# Reading a two-helix binder against a VapC ribonuclease

The target is ribonuclease VapC from Actinomycetota; the chain used here may be one domain of it.

Target sequence: MIGYLDTSAFVPLLVEEPSSRACRRFWDDADAVVSSRMLYVETAAALAQAHRMARLDDSGYASSRRLLDQLWPQIEVSEVDEPLILRAAELTDSLALRGYDAVHCASAEQLEDTDLVAASGDKRLLEAWRALGVATFDTNAPESAA

Starting binder sequence: GPEERREYVAWLRRAIPKFRRWVVQVRRRKEERLAATSSEEERAKIRRQAANRLGRIARTIAFIEELIA

Modelled complex:
């Protein structure tokens, strides 16, 4: 399968969280991994926030940033161009998505691949993908990834 | 905890054979794309993209091998 990841499905590969096992299994099962160009800065921000909140010490933060930079080049990137942004804007209205979620929603939709499974821990994003006919994997309830 | 760390290290060990499978897939996909086009400009782009991807995979394997050594 081709695995699409949002930030909530990618960060647990870098920082141990309750969903880390499910995210590792999803990564292991993927023949290719795809995400938005936006994923890098979102992930960097999540790591910086975890560091500021003392969820990561200096060593843990440095290690997670090194792993981010090793895994990031392995992800096939969907660019955030004008047609994608216009579609994402429509999805904020029609599916009640935040801007970040709407970009991920549109990014997976545009691939139009029957082998695609889109992973997230975000219920709204998962519901939006399902409404668009995109197969999903819930990182908080991995049984939905069948 | 110690169990979580062991699972993380085990996952890193499994990542190496996975990345080696991706090397095979990248090479196969390159040859399929080259077979599908006669444009020299596009063929050069295909070769460059594959070479860049293979280089990134090799660096990641080396990083993981050092990390778990």
């Amino acid at each position: 399968m081709i695995g699409y990841l949002d930030t909530s499905a990618f960060v647990p590969l870098l920082v141990e969280e309750p969903s880390s096992r499910a995210c590792r299994r999803f990564w292991d099962d993927a023949d290719a991994v795809v995400s938005s160009r936006m994923l890098y800065v979102e992930t960097a921000a999540a790591l910086a926030q975890a560091h500021r909140m003392a969820r990561l010490d200096d060593s843990g933060y440095a290690s997670s940033r090194r792993l981010l930079d090793q895994l990031w080049p392995q992800i096939e990137v969907s660019e955030v161009d004008e047609p994608l942004i216009l579609r994402a804007a429509e999805l904020t209205d029609s599916l009640a998505l935040r801007g970040y979620d709407a970009v991920h929603c549109a990014s997976a939709e545009q691939l139009e691949d029957t082998d695609l499974v889109a992973a997230s821990g975000d219920k709204r994003l998962l519901e939006a993908w399902r409404a668009l006919g995109v197969a999903t994997f819930d990182t908080n309830a991995p049984e939905s990834a069948a | 905890g110690p169990e979580e760390r062991r699972e993380y290290v085990a996952w890193l060990r499994r990542a190496i054979p996975k990345f080696r499978r991706w090397v095979v897939q990248v090479r196969r996909r390159k040859e399929e794309r080259l077979a599908a086009t006669s444009s020299e400009e596009e063929r050069a782009k295909i070769r460059r993209q594959a070479a860049n991807r293979l280089g990134r995979i090799a660096r990641t394997i080396a990083f993981i091998e050092e990390l778990i050594a």

Structures and outcomes alike are computed, not measured: the effect of each sequence change is inferred from how a structure prediction model rates the interface.

## Helix 1 and helix 2

The starting binder is the first current lead. One variant combines E4I and F19Y on the binder's helix 1 with R53L and R56W on its helix 2. In this binder, the set is predicted to reduce binding, so the start remains the lead. Neither sequence is placed confidently on the target, so no contact can be compared. Chemically, the set removes charge at 4, 53 and 56 and adds a hydroxyl at 19, but the model does not show which change matters.

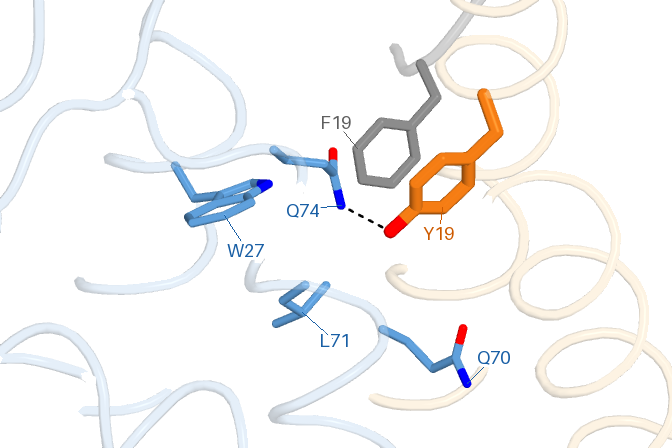
Close-up of F19Y, with the old side chain gray, the new one orange and target residues W27, Q70, L71 and Q74 blue. Each close-up shows one of several predicted models, with close polar atoms joined by dashes; the description keeps to bonds found in a majority of the models.

The next variant carries E7F and K18G on helix 1 and R53L on helix 2. The model suggests that this set, versus the current lead, loosens binding to the target; the start is kept. Again there is no dependable placement before or after. Glycine at 18 removes a long, charged side chain, and phenylalanine at 7 replaces an acid with a bulky aromatic, but their separate effects stay unknown.

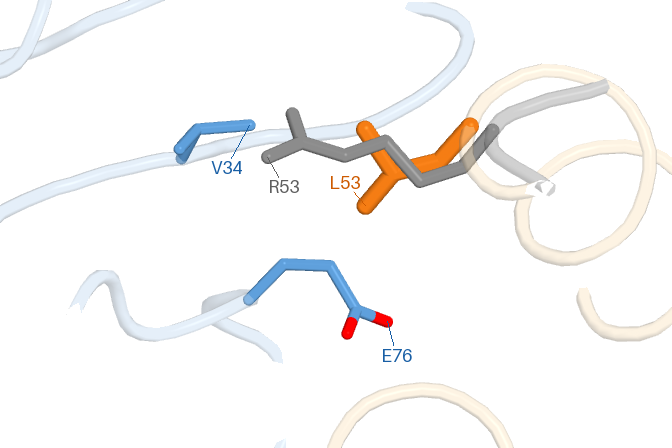
Close-up of R53L, the old binder laid onto the new pose, with target residues V34 and E76.

Another variant joins E4A and W11R on helix 1 to F63T on helix 2. After these substitutions, the predicted affinity for the target is lower, and the start stays in place. Two large aromatic side chains are lost, one to a charged residue and one to a small polar residue. Without a reliable pose, any link between that loss and the result is only a guess.

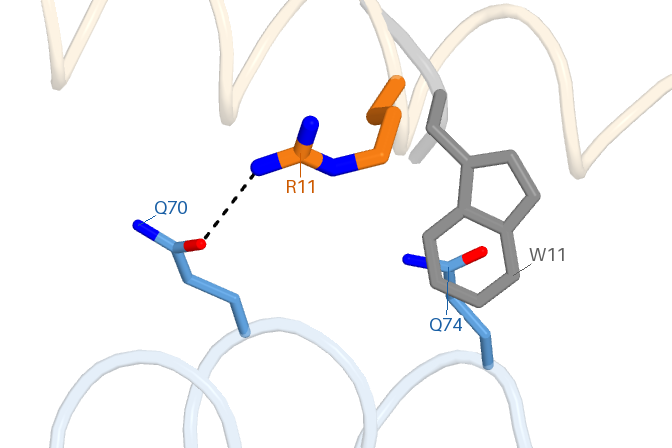
Close-up of W11R, the old binder laid onto the new pose, with target residues Q70 and Q74.

Consider now E4Q on helix 1 with R53E, I57M and F63L on helix 2. In this binder, the combination is predicted to reduce binding, and it is not carried forward. R53E reverses a charge, while I57M and F63L exchange one nonpolar side chain for another. The contacts are too uncertain to explain the result.

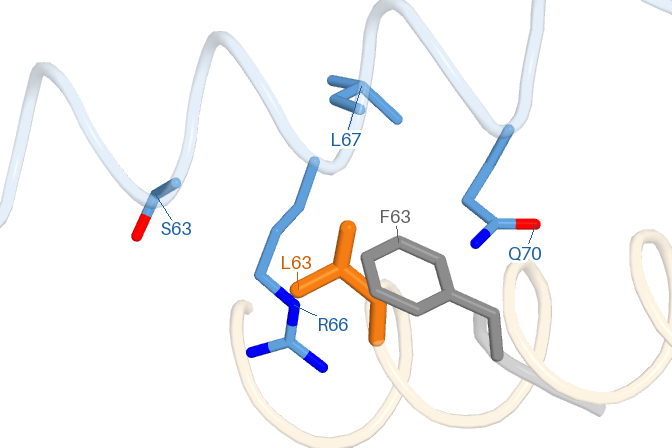
Close-up of F63L, with target residues S63, R66, L67 and Q70.

The next set is Q25Y on helix 1 and R53H, R56I and I57R on helix 2. The model suggests that it loosens binding versus the current lead, so the start is retained. The set moves positive charge along helix 2, from 56 to 57, and puts an aromatic ring at 25. With no confident placement, the cause remains open.

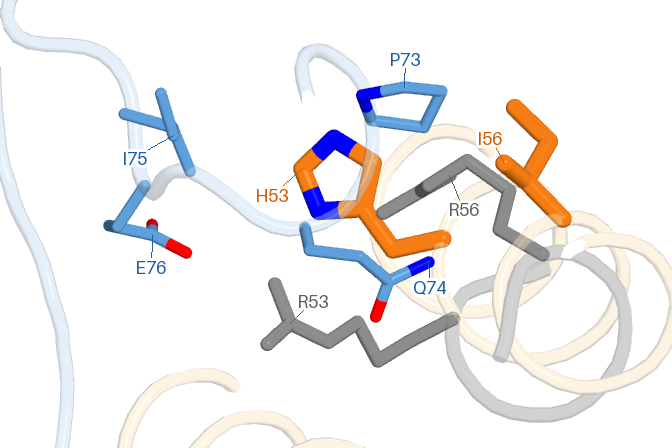
Close-up of R53H and R56I, with target residues P73, Q74, I75 and E76.

## Helix 2 beside Q70, P73 and Q74

This variant changes only helix 2: R56N, I57L and R59S. After these substitutions, the predicted affinity for the target is far higher, and the variant becomes the current lead. The start offers no trustworthy contacts, but now the binder has a defined placement. N56 packs against the target's P73, and its backbone hydrogen-bonds to Q74. L57 rests on Q74, and S59 hydrogen-bonds to Q70. A small polar serine plausibly suits polar Q70, though the three changes cannot be ranked.

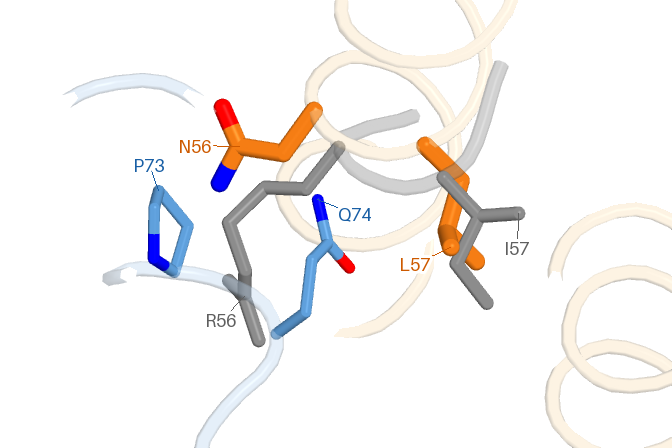
Close-up of R56N and I57L, with target residues P73 and Q74.

From this lead, a variant makes E4Q and E7L on helix 1 and N56H on helix 2. In this binder, the set is predicted to reduce binding greatly, and the lead stands. Q4 still packs on the target's E16 but no longer brings a like charge near it. H56 keeps the P73 packing and the backbone hydrogen bond to Q74. E7, however, had a salt bridge with R21, and L7 has only a marginal contact with R24. Losing that charge pairing is a likely contributor; S59 also loses its hydrogen bond to Q70.

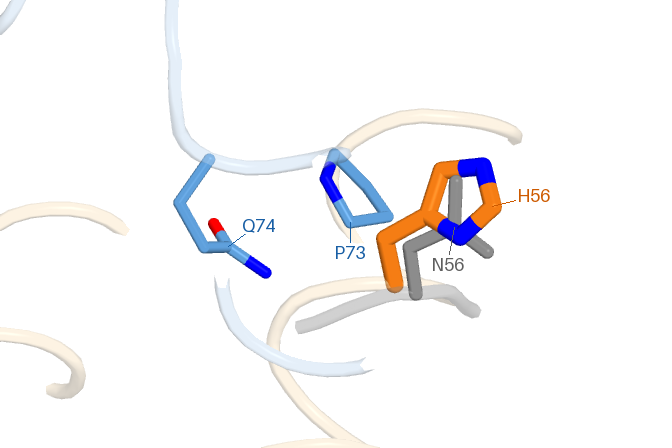
Close-up of N56H, with target residues P73 and Q74.

The next variant has R14K and Q25R on helix 1, and N56K and F63A on helix 2. The model suggests that it loosens binding dramatically versus the current lead, which is kept. In the lead, R14 forms a salt bridge with the target's D28, Q25 has slight contact with D31, N56 sits at P73 and Q74, and F63 packs on R66, L67 and Q70. The variant has no reliable placement. Alanine is probably too small to replace F63's packing, but the other changes may share the blame.

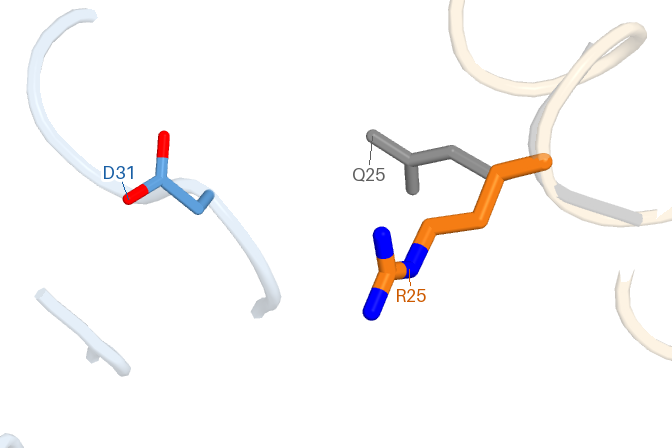
Close-up of Q25R, the variant laid onto the earlier design's pose, with target residue D31.

## Aromatic positions 8 and 63

Here Y8F and R20Q on helix 1 join F63Y and E65K on helix 2. After these substitutions, the predicted affinity for the target is higher, and the variant becomes the current lead. F8 keeps Y8's packing on the target's L67 and adds R24. Y63 retains F63's contacts with R66, L67 and Q70. Positions 20 and 65 have no steady target contact before or after. The less polar ring at 8 may suit L67 better, but the improvement belongs to the set. E7 now also lies near E16, a like charge.

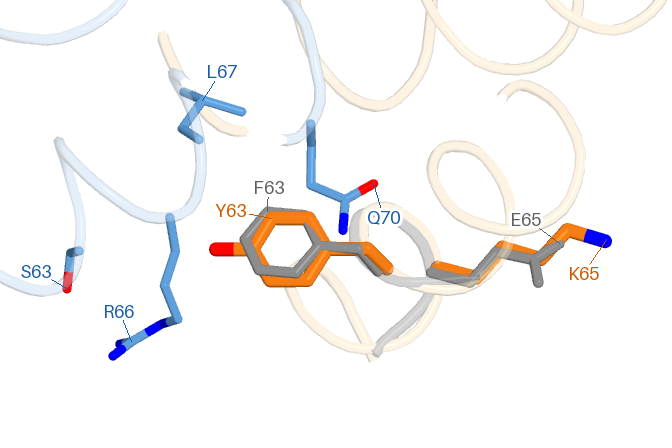
Close-up of F63Y and E65K, with target residues S63, R66, L67 and Q70.

## Charged and polar positions on both helices

This variant combines E7R and K18D on helix 1 with N56S and T60V on helix 2. In this binder, the set is predicted to reduce binding severely, and the lead is unchanged. E7 had paired with the target's R21. K18's side chain had hydrogen-bonded to the backbone of W27, D28 and A30, while T60 had hydrogen-bonded to Q70 and Q74. No dependable pose survives. The charge reversals are a plausible cause, since they would set R7 near R21 and D18 near D28, like beside like.

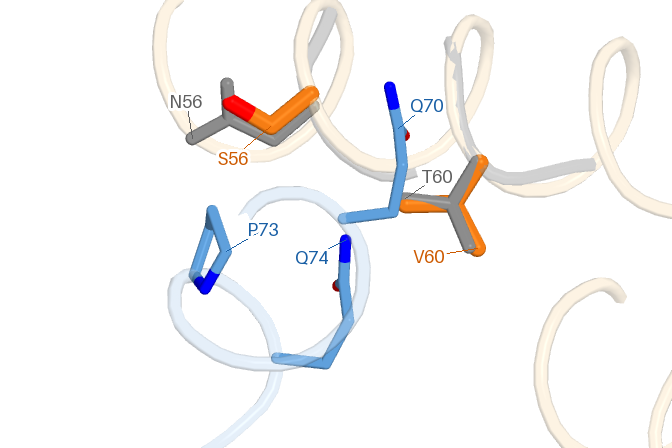
Close-up of T60V and N56S, the variant laid onto the earlier design's pose, with target residues Q70, P73 and Q74.

## Helix 1 beside W27 and D28

The next set is E4D, V9L and A15L on helix 1, with T60V on helix 2. The modeled complex suggests that it tightens binding versus the current lead, and it takes over as lead. L15 now packs on the target's W27, which A15 did not reach; its larger nonpolar side chain may help. V60 loses T60's side-chain hydrogen bonds but packs on Q70 and Q74 and keeps the backbone hydrogen bond to Q70. D4 stays beside E16, a like charge, and L9 has no steady contact. Some packing by F8 and L57 is lost, so the gain is not uniform.

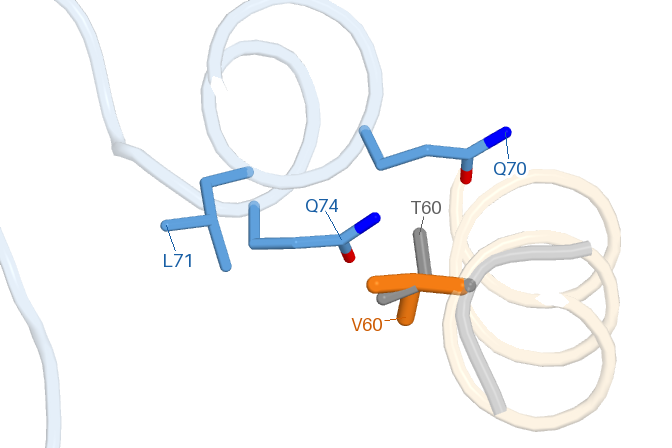
Close-up of T60V, with target residues Q70, L71 and Q74.

Now take R14S, L15V and K18R on helix 1 with Y63L on helix 2. After these substitutions, the predicted affinity for the target is far lower, and the lead holds. The variant loses its confident placement, and with it the R14–D28 salt bridge, L15's packing on W27, K18's hydrogen bonds and Y63's packing. Serine has no charge to pair with D28, which may contribute, but the set does not isolate it.

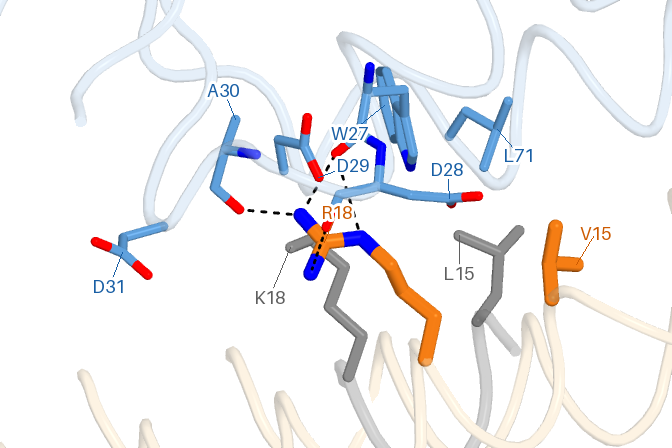
Close-up of K18R and L15V, with target residues W27, D28, D29, A30, D31 and L71.

Another variant makes K18L and F19Q on helix 1, and N56F and V60Y on helix 2. In this binder, the set is predicted to reduce binding greatly, so it is set aside. L18 keeps only a faint contact with D28. Q19 trades F19's packing on W27, L71 and Q74 for a hydrogen bond to Q74. F56 still packs on P73, but the backbone hydrogen bonds from 56 and 60 disappear. New contacts from W22, Q25 and R29 do not rescue the prediction. Leucine's inability to replace lysine's hydrogen bonds is one likely reason.

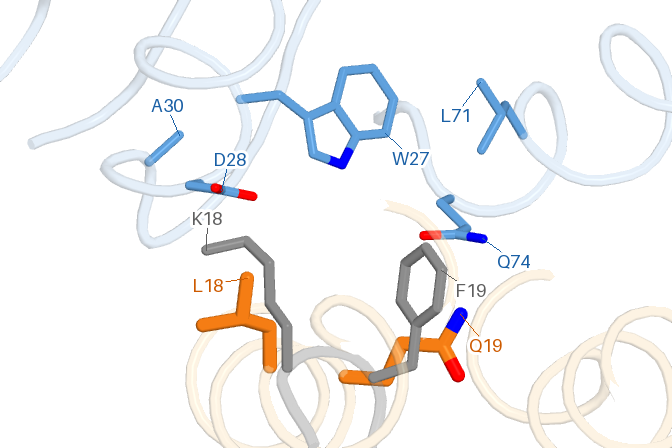
Close-up of K18L and F19Q, with target residues W27, D28, A30, L71 and Q74.

## Both helices across the contact face

This set contains E7P and L15S on helix 1, and V60T and Y63F on helix 2. The modeled complex suggests that it loosens binding versus the current lead, which remains. T60 regains its side-chain hydrogen bonds, and F63 keeps Y63's packing. By contrast, P7 loses E7's salt bridges with R21 and R24, and S15 hardly reaches W27. The missing negative charge at 7 plausibly matters, though L15S is an equally live suspect.

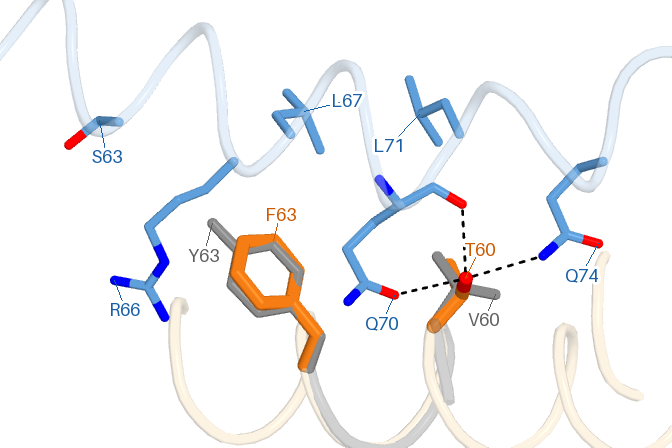
Close-up of Y63F and V60T, with target residues S63, R66, L67, Q70, L71 and Q74.

The next variant has F8L and K18R on helix 1 with L57V and Y63N on helix 2. After these substitutions, the predicted affinity for the target is far lower, and the lead is kept. R18 preserves hydrogen bonds to the backbone of W27 and A30 and gains one to Q74, but loses D28. L8 gives up L67, and V57 has no steady contact. N63 packs only on Q70, no longer on R66 and L67; its smaller, nonaromatic side chain may explain part of the decline.

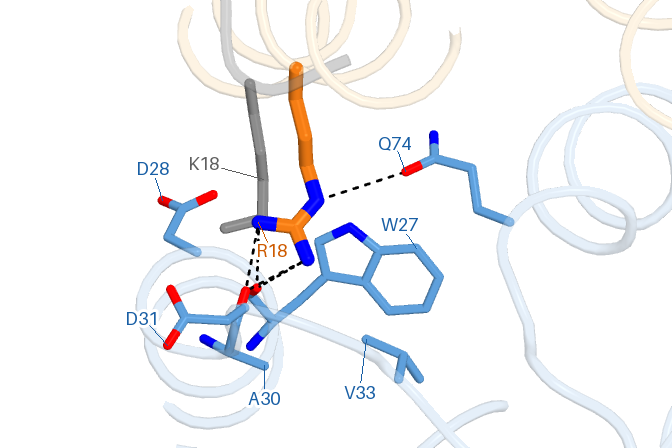
Close-up of K18R, with target residues W27, D28, A30, D31, V33 and Q74.

Next come D4E and W22Q on helix 1 and G55A on helix 2. In this binder, the set is predicted to leave binding about the same, and the lead is not replaced. E4 still packs on E16. W22 had packed on D31, V33 and Q74 and hydrogen-bonded to the backbone of D31; Q22 has no steady contact. L15 and K18 also lose packing, while W11 gains a hydrogen bond to the backbone of R24 and R53 packs on Q74. These exchanges do not clearly explain the even result.

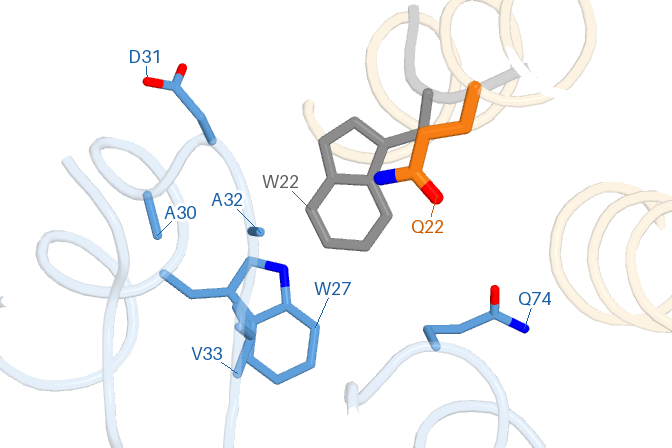
Close-up of W22Q, with target residues W27, A30, D31, A32, V33 and Q74.

A further variant combines D4R, E7V and K18R on helix 1 with N56V on helix 2. The model suggests that it loosens binding drastically versus the current lead, which stays. The confident placement disappears. R4 should suit E16 by charge, so that change offers no ready explanation. V7 cannot pair with R21 and R24, a plausible contributor within an unresolved set.

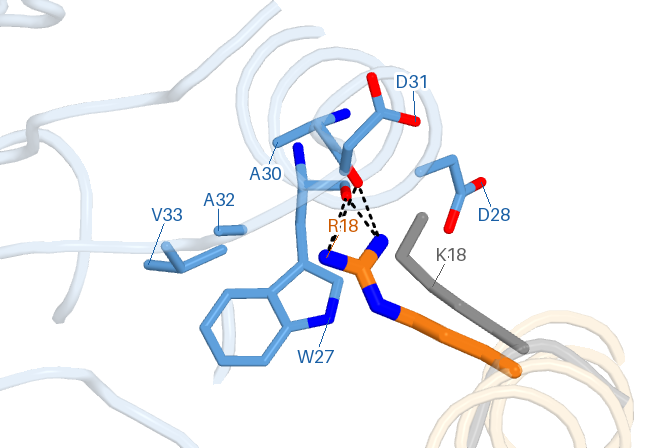
Close-up of K18R, with target residues W27, D28, A30, D31, A32 and V33.

## The best design

The best design is the lead that gained E4D, V9L, A15L and T60V, on top of the two earlier accepted sets. It is predicted to bind far better than the start.

Final binder sequence: GPEDRREFLAWLRRLIPKFQRWVVQVRRRKEERLAATSSEEERAKIRRQAANRLGNLASVIAYIKELIA

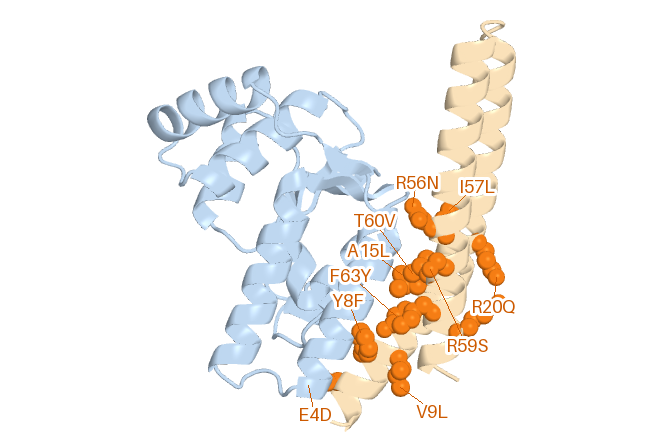
The whole final complex, with the target pale blue, the binder pale orange and the side chains that differ from the start shown as orange spheres.

## What this target wants from a binder

The predictions favor a helix 1 that answers the target's charges. Position 7 wants a negative side chain for R21 and R24; every replacement tried there belongs to a losing set. Position 14 favors arginine opposite D28. Lysine keeps the charge but also appears in a losing set, so charge alone may not be enough. Position 18 favors lysine, whose side chain reaches the backbone of W27, D28 and A30. Arginine can keep some of those bonds, yet never appears in a winning set.

Between these charges, the model favors nonpolar bulk: phenylalanine at 8 for L67, leucine at 15 for W27, and phenylalanine at 19 for W27, L71 and Q74. W11 also packs on L13, R24 and W27 and hydrogen-bonds to D28.

On helix 2, position 63 wants a large aromatic. Phenylalanine and tyrosine make the same contacts, whereas alanine, leucine, asparagine and threonine all occur in losing sets. Asparagine at 56 and serine at 59 suit the P73, Q74 and Q70 region. Position 60 accepts valine or threonine while keeping its backbone bond to Q70; tyrosine loses it.

What to avoid, then, is reversing charge at 7 or 18, or shrinking the side chain at 63. These cautions remain provisional because substitutions came in groups. Position 4 is unsettled, since an acid there sits beside E16 even in the best design, and W22 may be replaceable in the right company.